# Antibody Fv variants against an Alcaligenaceae P-type ATPase

The target is a transporting P-type ATPase (HAD superfamily, subfamily IC) from Alcaligenaceae, possibly a single domain of it.

Target sequence: MQIGVLKLAGLETEQCAATLAGALKAINGVNAVEVSFKNSKATVSFNEDQVSSQRLQVAVEDAGYQIAKPVHGEDGACCGGCGG

Starting Fv, with each chain numbered sequentially: VH: EVQLVESGGGLVQPGGSLRLSCAASGFTFSFFRMNWVRQAPGKGLEWVGEIRTKANSYTTHYAESVKGRFTISRDDSKNSLYLQMNSLKTEDTAVYYCARLNYLEYKDDSGKPDGSPWGQGTTVTVSS VL: DIVMTQTPLSLSVTPGQPASISCKSSQSLLYLNEFYSLNWVLQKPGQSPQRLIYEASLRDSGVPDRFSGSGSGTDFTLKISRVEAEDVGVYYCMQNKELYTFGQGTKLEIK

Predicted starting complex, target first:
Amino acid sequence: MQIGVLKLAGLETEQCAATLAGALKAINGVNAVEVSFKNSKATVSFNEDQVSSQRLQVAVEDAGYQIAKPVHGEDGACCGGCGG
Amino acid sequence: EVQLVESGGGLVQPGGSLRLSCAASGFTFSFFRMNWVRQAPGKGLEWVGEIRTKANSYTTHYAESVKGRFTISRDDSKNSLYLQMNSLKTEDTAVYYCARLNYLEYKDDSGKPDGSPWGQGTTVTVSS
Amino acid sequence: DIVMTQTPLSLSVTPGQPASISCKSSQSLLYLNEFYSLNWVLQKPGQSPQRLIYEASLRDSGVPDRFSGSGSGTDFTLKISRVEAEDVGVYYCMQNKELYTFGQGTKLEIK
Repeated sequence: MQIGVLKLAGLETEQCAATLAGALKAINGVNAVEVSFKNSKATVSFNEDQVSSQRLQVAVEDAGYQIAKPVHGEDGACCGGCGG
Repeated sequence: EVQLVESGGGLVQPGGSLRLSCAASGFTFSFFRMNWVRQAPGKGLEWVGEIRTKANSYTTHYAESVKGRFTISRDDSKNSLYLQMNSLKTEDTAVYYCARLNYLEYKDDSGKPDGSPWGQGTTVTVSS
Repeated sequence: DIVMTQTPLSLSVTPGQPASISCKSSQSLLYLNEFYSLNWVLQKPGQSPQRLIYEASLRDSGVPDRFSGSGSGTDFTLKISRVEAEDVGVYYCMQNKELYTFGQGTKLEIK
């Protein structure tokens, strides 16, 4: 089990956050999802044998949302620091 | 269990119109892009078009062979996908499939893998 | 459009023997600098298509491990290590990097 944190863009409402959480939870190998509208991030618990952290980005984009610039990689799925 | 059930196929004359429906169940339909794929008798699979989710403003894309003649729509409250076919030609004769052509493996409402589902198909015959 | 080309178009195999199907794309299928958006789909006689492999090499759940996908860039291969009678059908590669394109199909038969 791993935890992935995805910084998001394009979350316009709390309803959009709930919809994204549902879509991410539908991925085979995902155990739990929390999408924070306030913090514009998704926290995902997943089985790395069934889905990789990079593939979570595909699902976010497949659902029509965007990954924002990476947060510092201390949370696993994130890349280097936040840049402008 | 995931099901996609197409309906509305039939015999139509060249120049005619037909509307196909696809009823989805066993998964949250509104989460996913949806596609129509067709197969002419004895031929291979041909992508017809897609419709994206509400988050993508229900944007549609079509194969060049049907652009301007076919229109895809969806009703998320009814878990339904539609294909309006106008100005039909004999080369549109095919079995039409409703399909999810997703990038990943997803699970259904029961938590079981659903395998990028396809419907059973509905047959359209365009003939004088 | 990305054109997908399969070879061979027909394949006749003795049960228990390996089979290999090639798929070539007119452009690289590298997506997000990370994944190859290449799928393998099987249509058994009289049935709807079903996906076997996604992202070039990942098996859908329930697909036997005798099926394996490989490749990169524009060249991809589906291998069946030991063909069984239930494997008969038409195999299509399909790209989903830029919209969707199917190959022509490879008919697998038992001889």

Nothing here is measured: all structures and effects on binding are computed predictions.

## Trial 1: VH Tyr103Thr + VL Glu55Trp

The starting Fv receives VH Tyr103Thr + VL Glu55Trp, and predicted binding improves. VH Tyr103 lies against target Val58 and Asp62, whereas threonine leaves Val58 and hydrogen-bonds to Asp62. VL Trp55 gives up a salt bridge with target Arg55 but covers both Arg55 and Val58, and VH Leu104 now reaches target Ile27. Either mutation could be responsible; both carry forward as the incumbent.

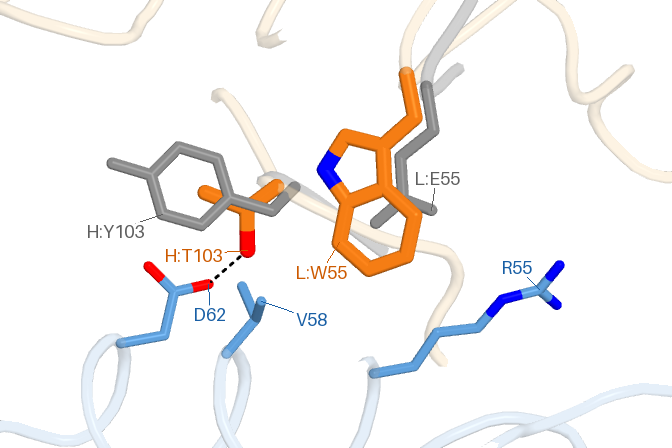
VH Tyr103Thr + VL Glu55Trp, with old side chains gray, new ones orange, and target Arg55, Val58 and Asp62 blue. The close-ups each come from a single predicted structure, whose polar contacts are dashed; the text goes by what most predictions agree on, which may be fewer bonds.

## Trial 2: VH Glu105Lys + VL Trp55Glu

Modelling suggests that with VH Glu105Lys + VL Trp55Glu the binder loses affinity. Lysine keeps the backbone pairing with target Asn28 but drops glutamate's additional hydrogen bond to it. VL Glu55 recovers the salt bridge with target Arg55 at the expense of Val58 contact. Packing also lapses between VH Thr103 and target Asp62, and between VL Phe35 and target Gln54. The incumbent stays.

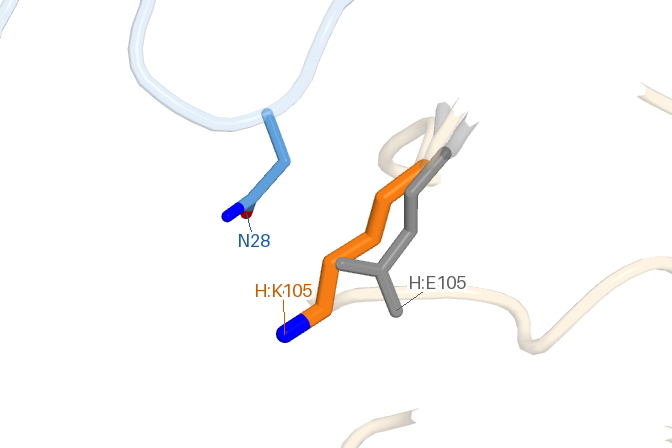
VH Glu105Lys beside target Asn28.

## Trial 3: VH Phe31Ile + VH Glu105Lys

The binder bearing VH Phe31Ile + VH Glu105Lys is predicted to underperform the incumbent. VH Phe31 spans Thr19, Gly22 and Ala23 on a target helix, while the smaller isoleucine reaches only Ala23. Lysine again sheds a hydrogen bond to target Asn28. Either loss may matter, and neither mutation is kept.

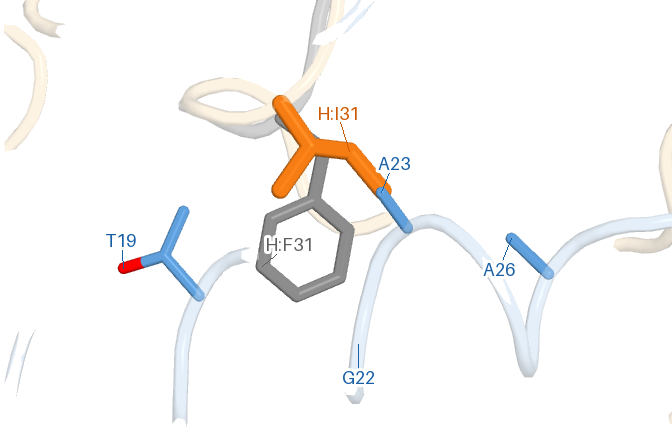
VH Phe31Ile beside target Thr19, Gly22, Ala23 and Ala26.

## Trial 4: VL Trp55Asp + VL Leu58Pro

Once VL Trp55Asp + VL Leu58Pro is made, the binder is expected to grip about as tightly as the incumbent. Aspartate trades tryptophan's contact with target Val58 for a salt bridge with target Arg55, while proline loses leucine's packing against that arginine. The charge pair may offset the lost nonpolar contact. The incumbent is unchanged.

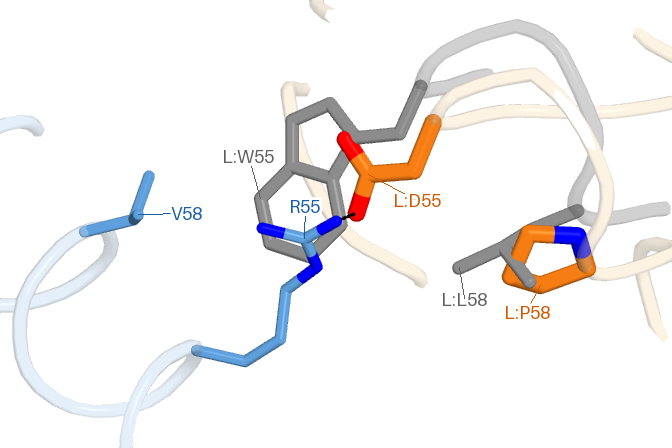
VL Trp55Asp + VL Leu58Pro beside target Arg55 and Val58.

## Trial 5: VH Glu105Trp + VL Glu34Arg

For predicted binding, VH Glu105Trp + VL Glu34Arg is strongly detrimental. In the incumbent, VH Glu105 hydrogen-bonds to target Asn28 and VL Glu34 to target Gln54. The variant cannot be placed reliably, so its contacts are unknown. Bulk beside the target's Asn28 loop or a positive charge near its Arg55 could be at fault. The pair is dropped.

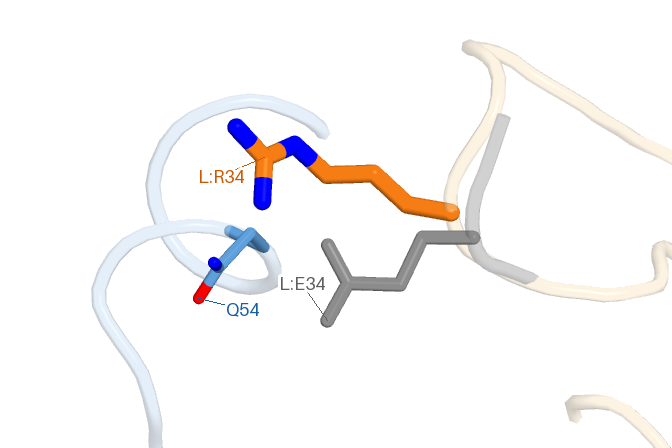
VL Glu34Arg near target Gln54, with the variant laid onto the incumbent's pose.

## Trial 6: VH Arg33Tyr + VH Thr103Asn

The change is VH Arg33Tyr + VH Thr103Asn, and the computed outcome is a decline in binding. Tyrosine replaces the salt bridge to target Asp62 with packing and a hydrogen bond to its backbone. Asparagine still hydrogen-bonds to target Asp62 and adds contact with Val58. Nearby, VH Thr53 loses its bond to target Ala63, and VH Ala55 leaves target Gly64, suggesting a disturbed fit. The incumbent stands.

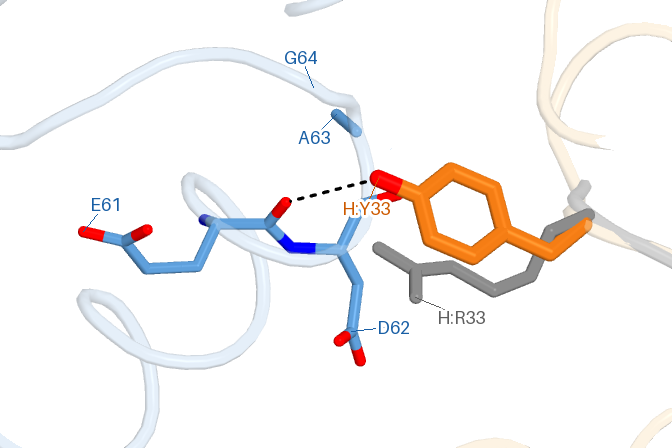
VH Arg33Tyr near target Glu61 through Gly64, with the old binder laid onto the new pose.

## Trial 7: VH Thr53Tyr + VL Glu34His

With VH Thr53Tyr + VL Glu34His, modelled affinity falls. The incumbent's threonine hydrogen-bonds to the backbone of target Ala63, and its glutamate to target Gln54. Tyrosine may be too large for that close approach, but no dependable structure of the variant emerges to confirm this. Neither mutation is retained.

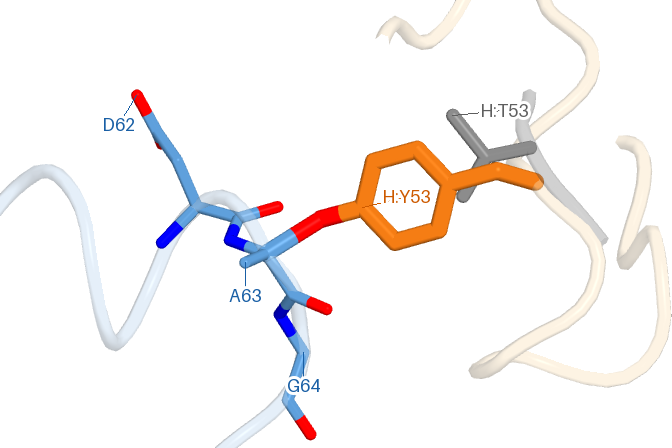
VH Thr53Tyr beside target Asp62, Ala63 and Gly64.

## Trial 8: VH Leu104Tyr + VL Leu58Tyr

The binder bearing VH Leu104Tyr + VL Leu58Tyr falls far short of the incumbent in predicted binding. VH Leu104 sits on a nonpolar patch formed by target Ile27, Val58 and Ala59, and VL Leu58 rests against target Arg55. Larger rings with polar tips may fit poorly here, though the variant's placement is too uncertain to tell. Both leucines stay.

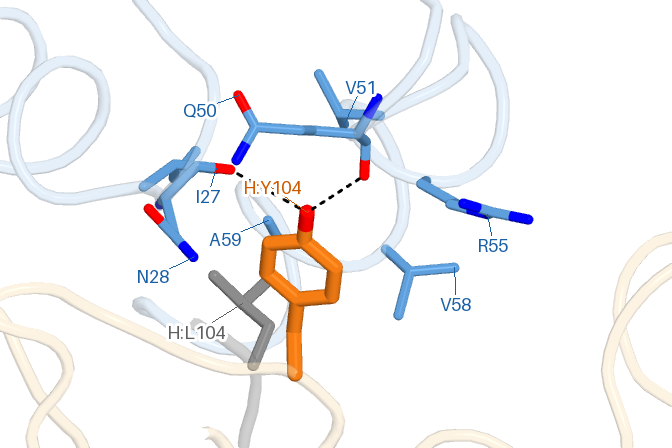
VH Leu104Tyr among target residues including Ile27, Arg55, Val58 and Ala59.

## Trial 9: VH Leu104Ile + VH Pro113Leu

After VH Leu104Ile + VH Pro113Leu, the expected grip is far looser than the incumbent's. Isoleucine changes the shape offered to the same nonpolar patch. VH Pro113 only grazes target Asn28, but its rigid ring may help shape CDR-H3. Without a trustworthy model of the complex, these effects remain conjecture. The incumbent holds.

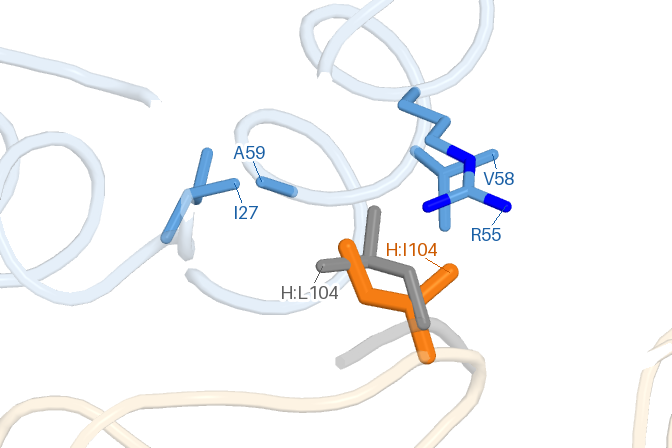
VH Leu104Ile beside target Ile27, Arg55, Val58 and Ala59.

## Trial 10: VH Phe31Ile + VH Thr103Arg

For predicted binding, VH Phe31Ile + VH Thr103Arg is strongly beneficial. Arginine replaces threonine's hydrogen bond to target Asp62 with a salt bridge and is long enough to lie against target Val58. VH Arg33 adds a bond to the target Asp62 backbone, and VH Thr53 settles against target Ala63, although VL Phe35 leaves target Gln54.

VH Ile31 again keeps only target Ala23 from phenylalanine's footprint. Arginine therefore seems the likelier contributor, but no variant isolates it. Both mutations enter the incumbent.

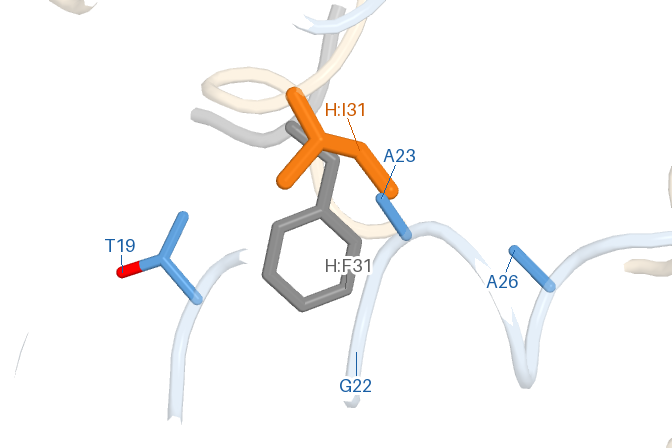
VH Phe31Ile alongside target Thr19, Gly22, Ala23 and Ala26.

## Trial 11: VH Arg33Ala + VH Thr53Met

The binder receives VH Arg33Ala + VH Thr53Met, and predicted binding declines. Alanine loses arginine's salt bridge and hydrogen bond with target Asp62. Methionine still touches target Ala63 but has no hydroxyl to bond to its backbone. New bonds from VH Arg52 and VH Asn56 to the target backbone, and renewed contact between VL Phe35 and target Gln54, apparently do not compensate. The pair is discarded.

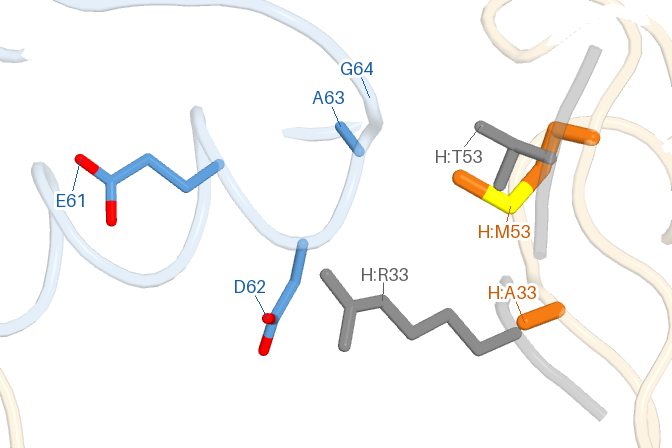
VH Arg33Ala + VH Thr53Met beside target Glu61 through Gly64.

## Trial 12: VH Tyr106Arg + VL Leu58Tyr

Modelling suggests that VH Tyr106Arg + VL Leu58Tyr costs a great deal of affinity. VH Tyr106 covers target Ala26 and Ile27, a nonpolar surface that probably suits a ring better than a charge. VL Leu58 now only brushes target Arg55. The variant has no reliable binding pose, and tyrosine at VL 58 also accompanies the loss in trial 8, so either mutation may be responsible. The incumbent remains.

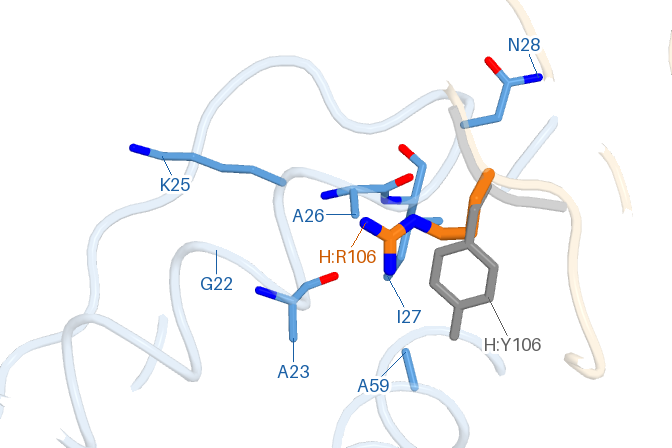
VH Tyr106Arg near target Ala26, Ile27 and their neighbours, with the variant laid onto the incumbent's pose.

## Trial 13: VH Glu105Lys + VL Trp55Glu

The binder bearing VH Glu105Lys + VL Trp55Glu is predicted to outperform the incumbent, and replaces it. Lysine keeps the backbone pairing with target Asn28 without glutamate's extra bond. VL Glu55 exchanges contact with target Val58 for a salt bridge with target Arg55, which VL Glu34 now also bridges. Meanwhile VH Arg33 loses its salt bridge with target Asp62, VH Arg103 leaves target Val58, and VH Leu104 leaves target Ile27.

The same pair is unfavourable in trial 2, where VH Ile31 and VH Arg103 are absent. The added bridge from VL Glu34 may help explain the reversal.

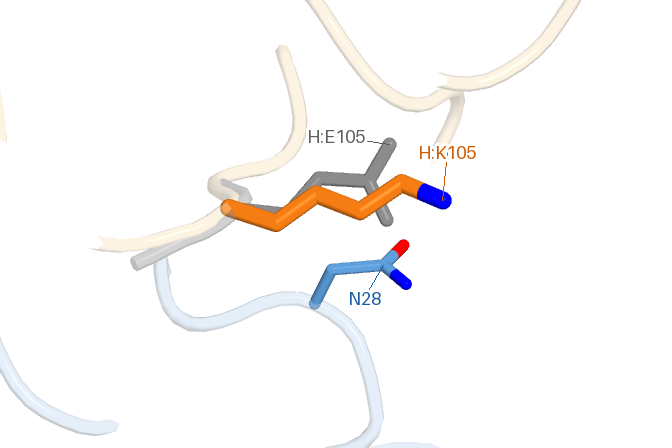
VH Glu105Lys next to target Asn28.

## Trial 14: VH Leu104Ile + VH Pro113Asn

Once VH Leu104Ile + VH Pro113Asn is made, the binder is expected to hold more loosely than the incumbent. Isoleucine keeps target Arg55 and Val58 but swaps Ala59 for Ile27, and asparagine loses proline's faint contact with target Asn28. VH Arg33 trades its bond to the target Asp62 backbone for a salt bridge, and VH Arg103 regains target Val58. These contacts do not clearly explain the decline. Neither mutation carries forward.

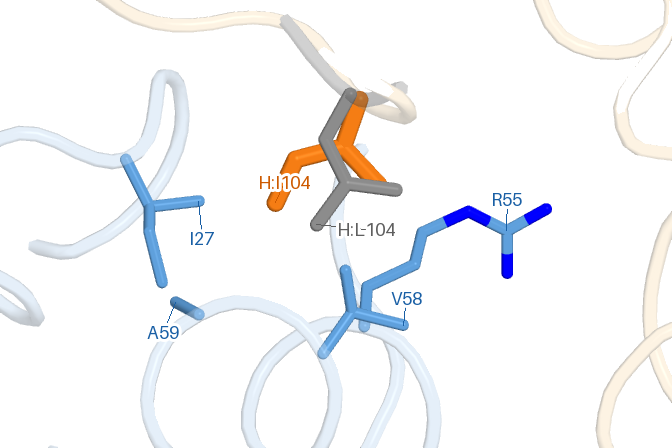
VH Leu104Ile among target Ile27, Arg55, Val58 and Ala59.

## Trial 15: VH Lys105Ala + VH Tyr106Arg

For computed binding, VH Lys105Ala + VH Tyr106Arg is severely detrimental. The backbone pairing with target Asn28 and the ring's packing on target Ala26 and Ile27 give way to glancing contacts. VH Lys107 and VH Arg33 lose bonds to the backbones of target Lys25 and Asp62, respectively. New VL hydrogen bonds to target Ser52 and Glu61 seem insufficient to offset a loosened CDR-H3. The incumbent is kept.

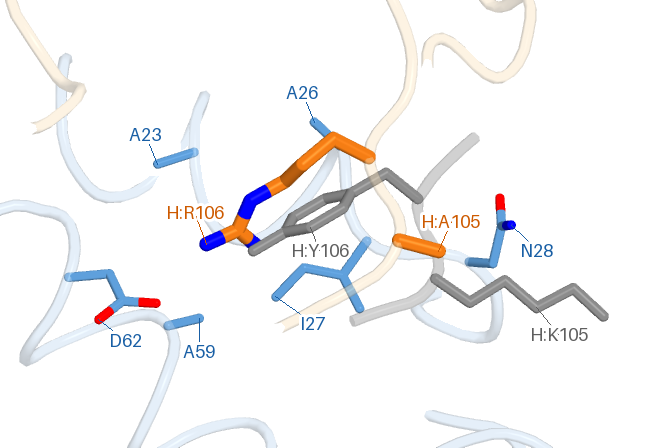
VH Lys105Ala + VH Tyr106Arg beside target residues including Ala26, Ile27 and Asn28.

## The best design and what the target favours

The best design comes from trial 13, with a confidently modelled interface and far better predicted binding than the start. It carries VH Phe31Ile + VH Tyr103Arg + VH Glu105Lys, and VL is back to its starting sequence.

Final Fv: VH: EVQLVESGGGLVQPGGSLRLSCAASGFTFSIFRMNWVRQAPGKGLEWVGEIRTKANSYTTHYAESVKGRFTISRDDSKNSLYLQMNSLKTEDTAVYYCARLNRLKYKDDSGKPDGSPWGQGTTVTVSS VL: DIVMTQTPLSLSVTPGQPASISCKSSQSLLYLNEFYSLNWVLQKPGQSPQRLIYEASLRDSGVPDRFSGSGSGTDFTLKISRVEAEDVGVYYCMQNKELYTFGQGTKLEIK

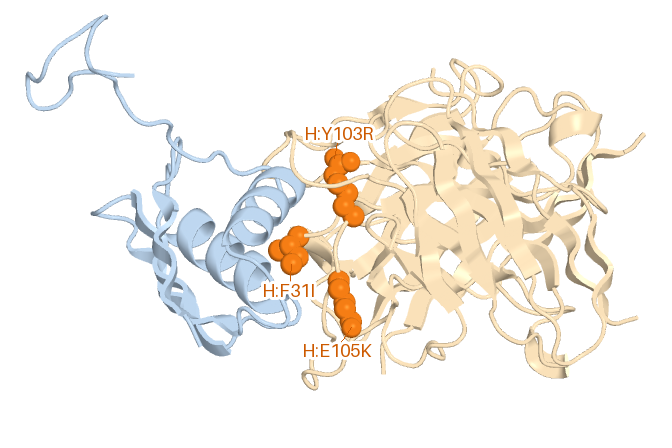
The whole final complex, with the target pale blue, the binder pale orange, and side chains that differ from the start as orange spheres.

The predictions favour complementary charges along the target helix bearing Arg55 and Asp62: arginines at VH 33 and 103 facing the aspartate and, in that setting, glutamates at VL 34 and 55 facing the arginine. Between them, VH Leu104 and VL Phe35 supply nonpolar packing around target Val58.

They also favour keeping the VH Tyr106 ring over target Ala26 and Ile27, and hydrogen bonds to the target backbone from VH Thr53, VH Lys107 and the main chain of VH 105. The preferred side chains at VH 105 and VL 55 appear to depend on the rest of the binder.

Variants fare worse in the models when they replace VH Arg33, VH Leu104 or VH Pro113, enlarge VH Thr53, put arginine at VH 106, or remove the acid at VL 34. The same holds for tryptophan at VH 105 and tyrosine at VL 58. Because every trial pairs mutations, each single-position preference remains an inference.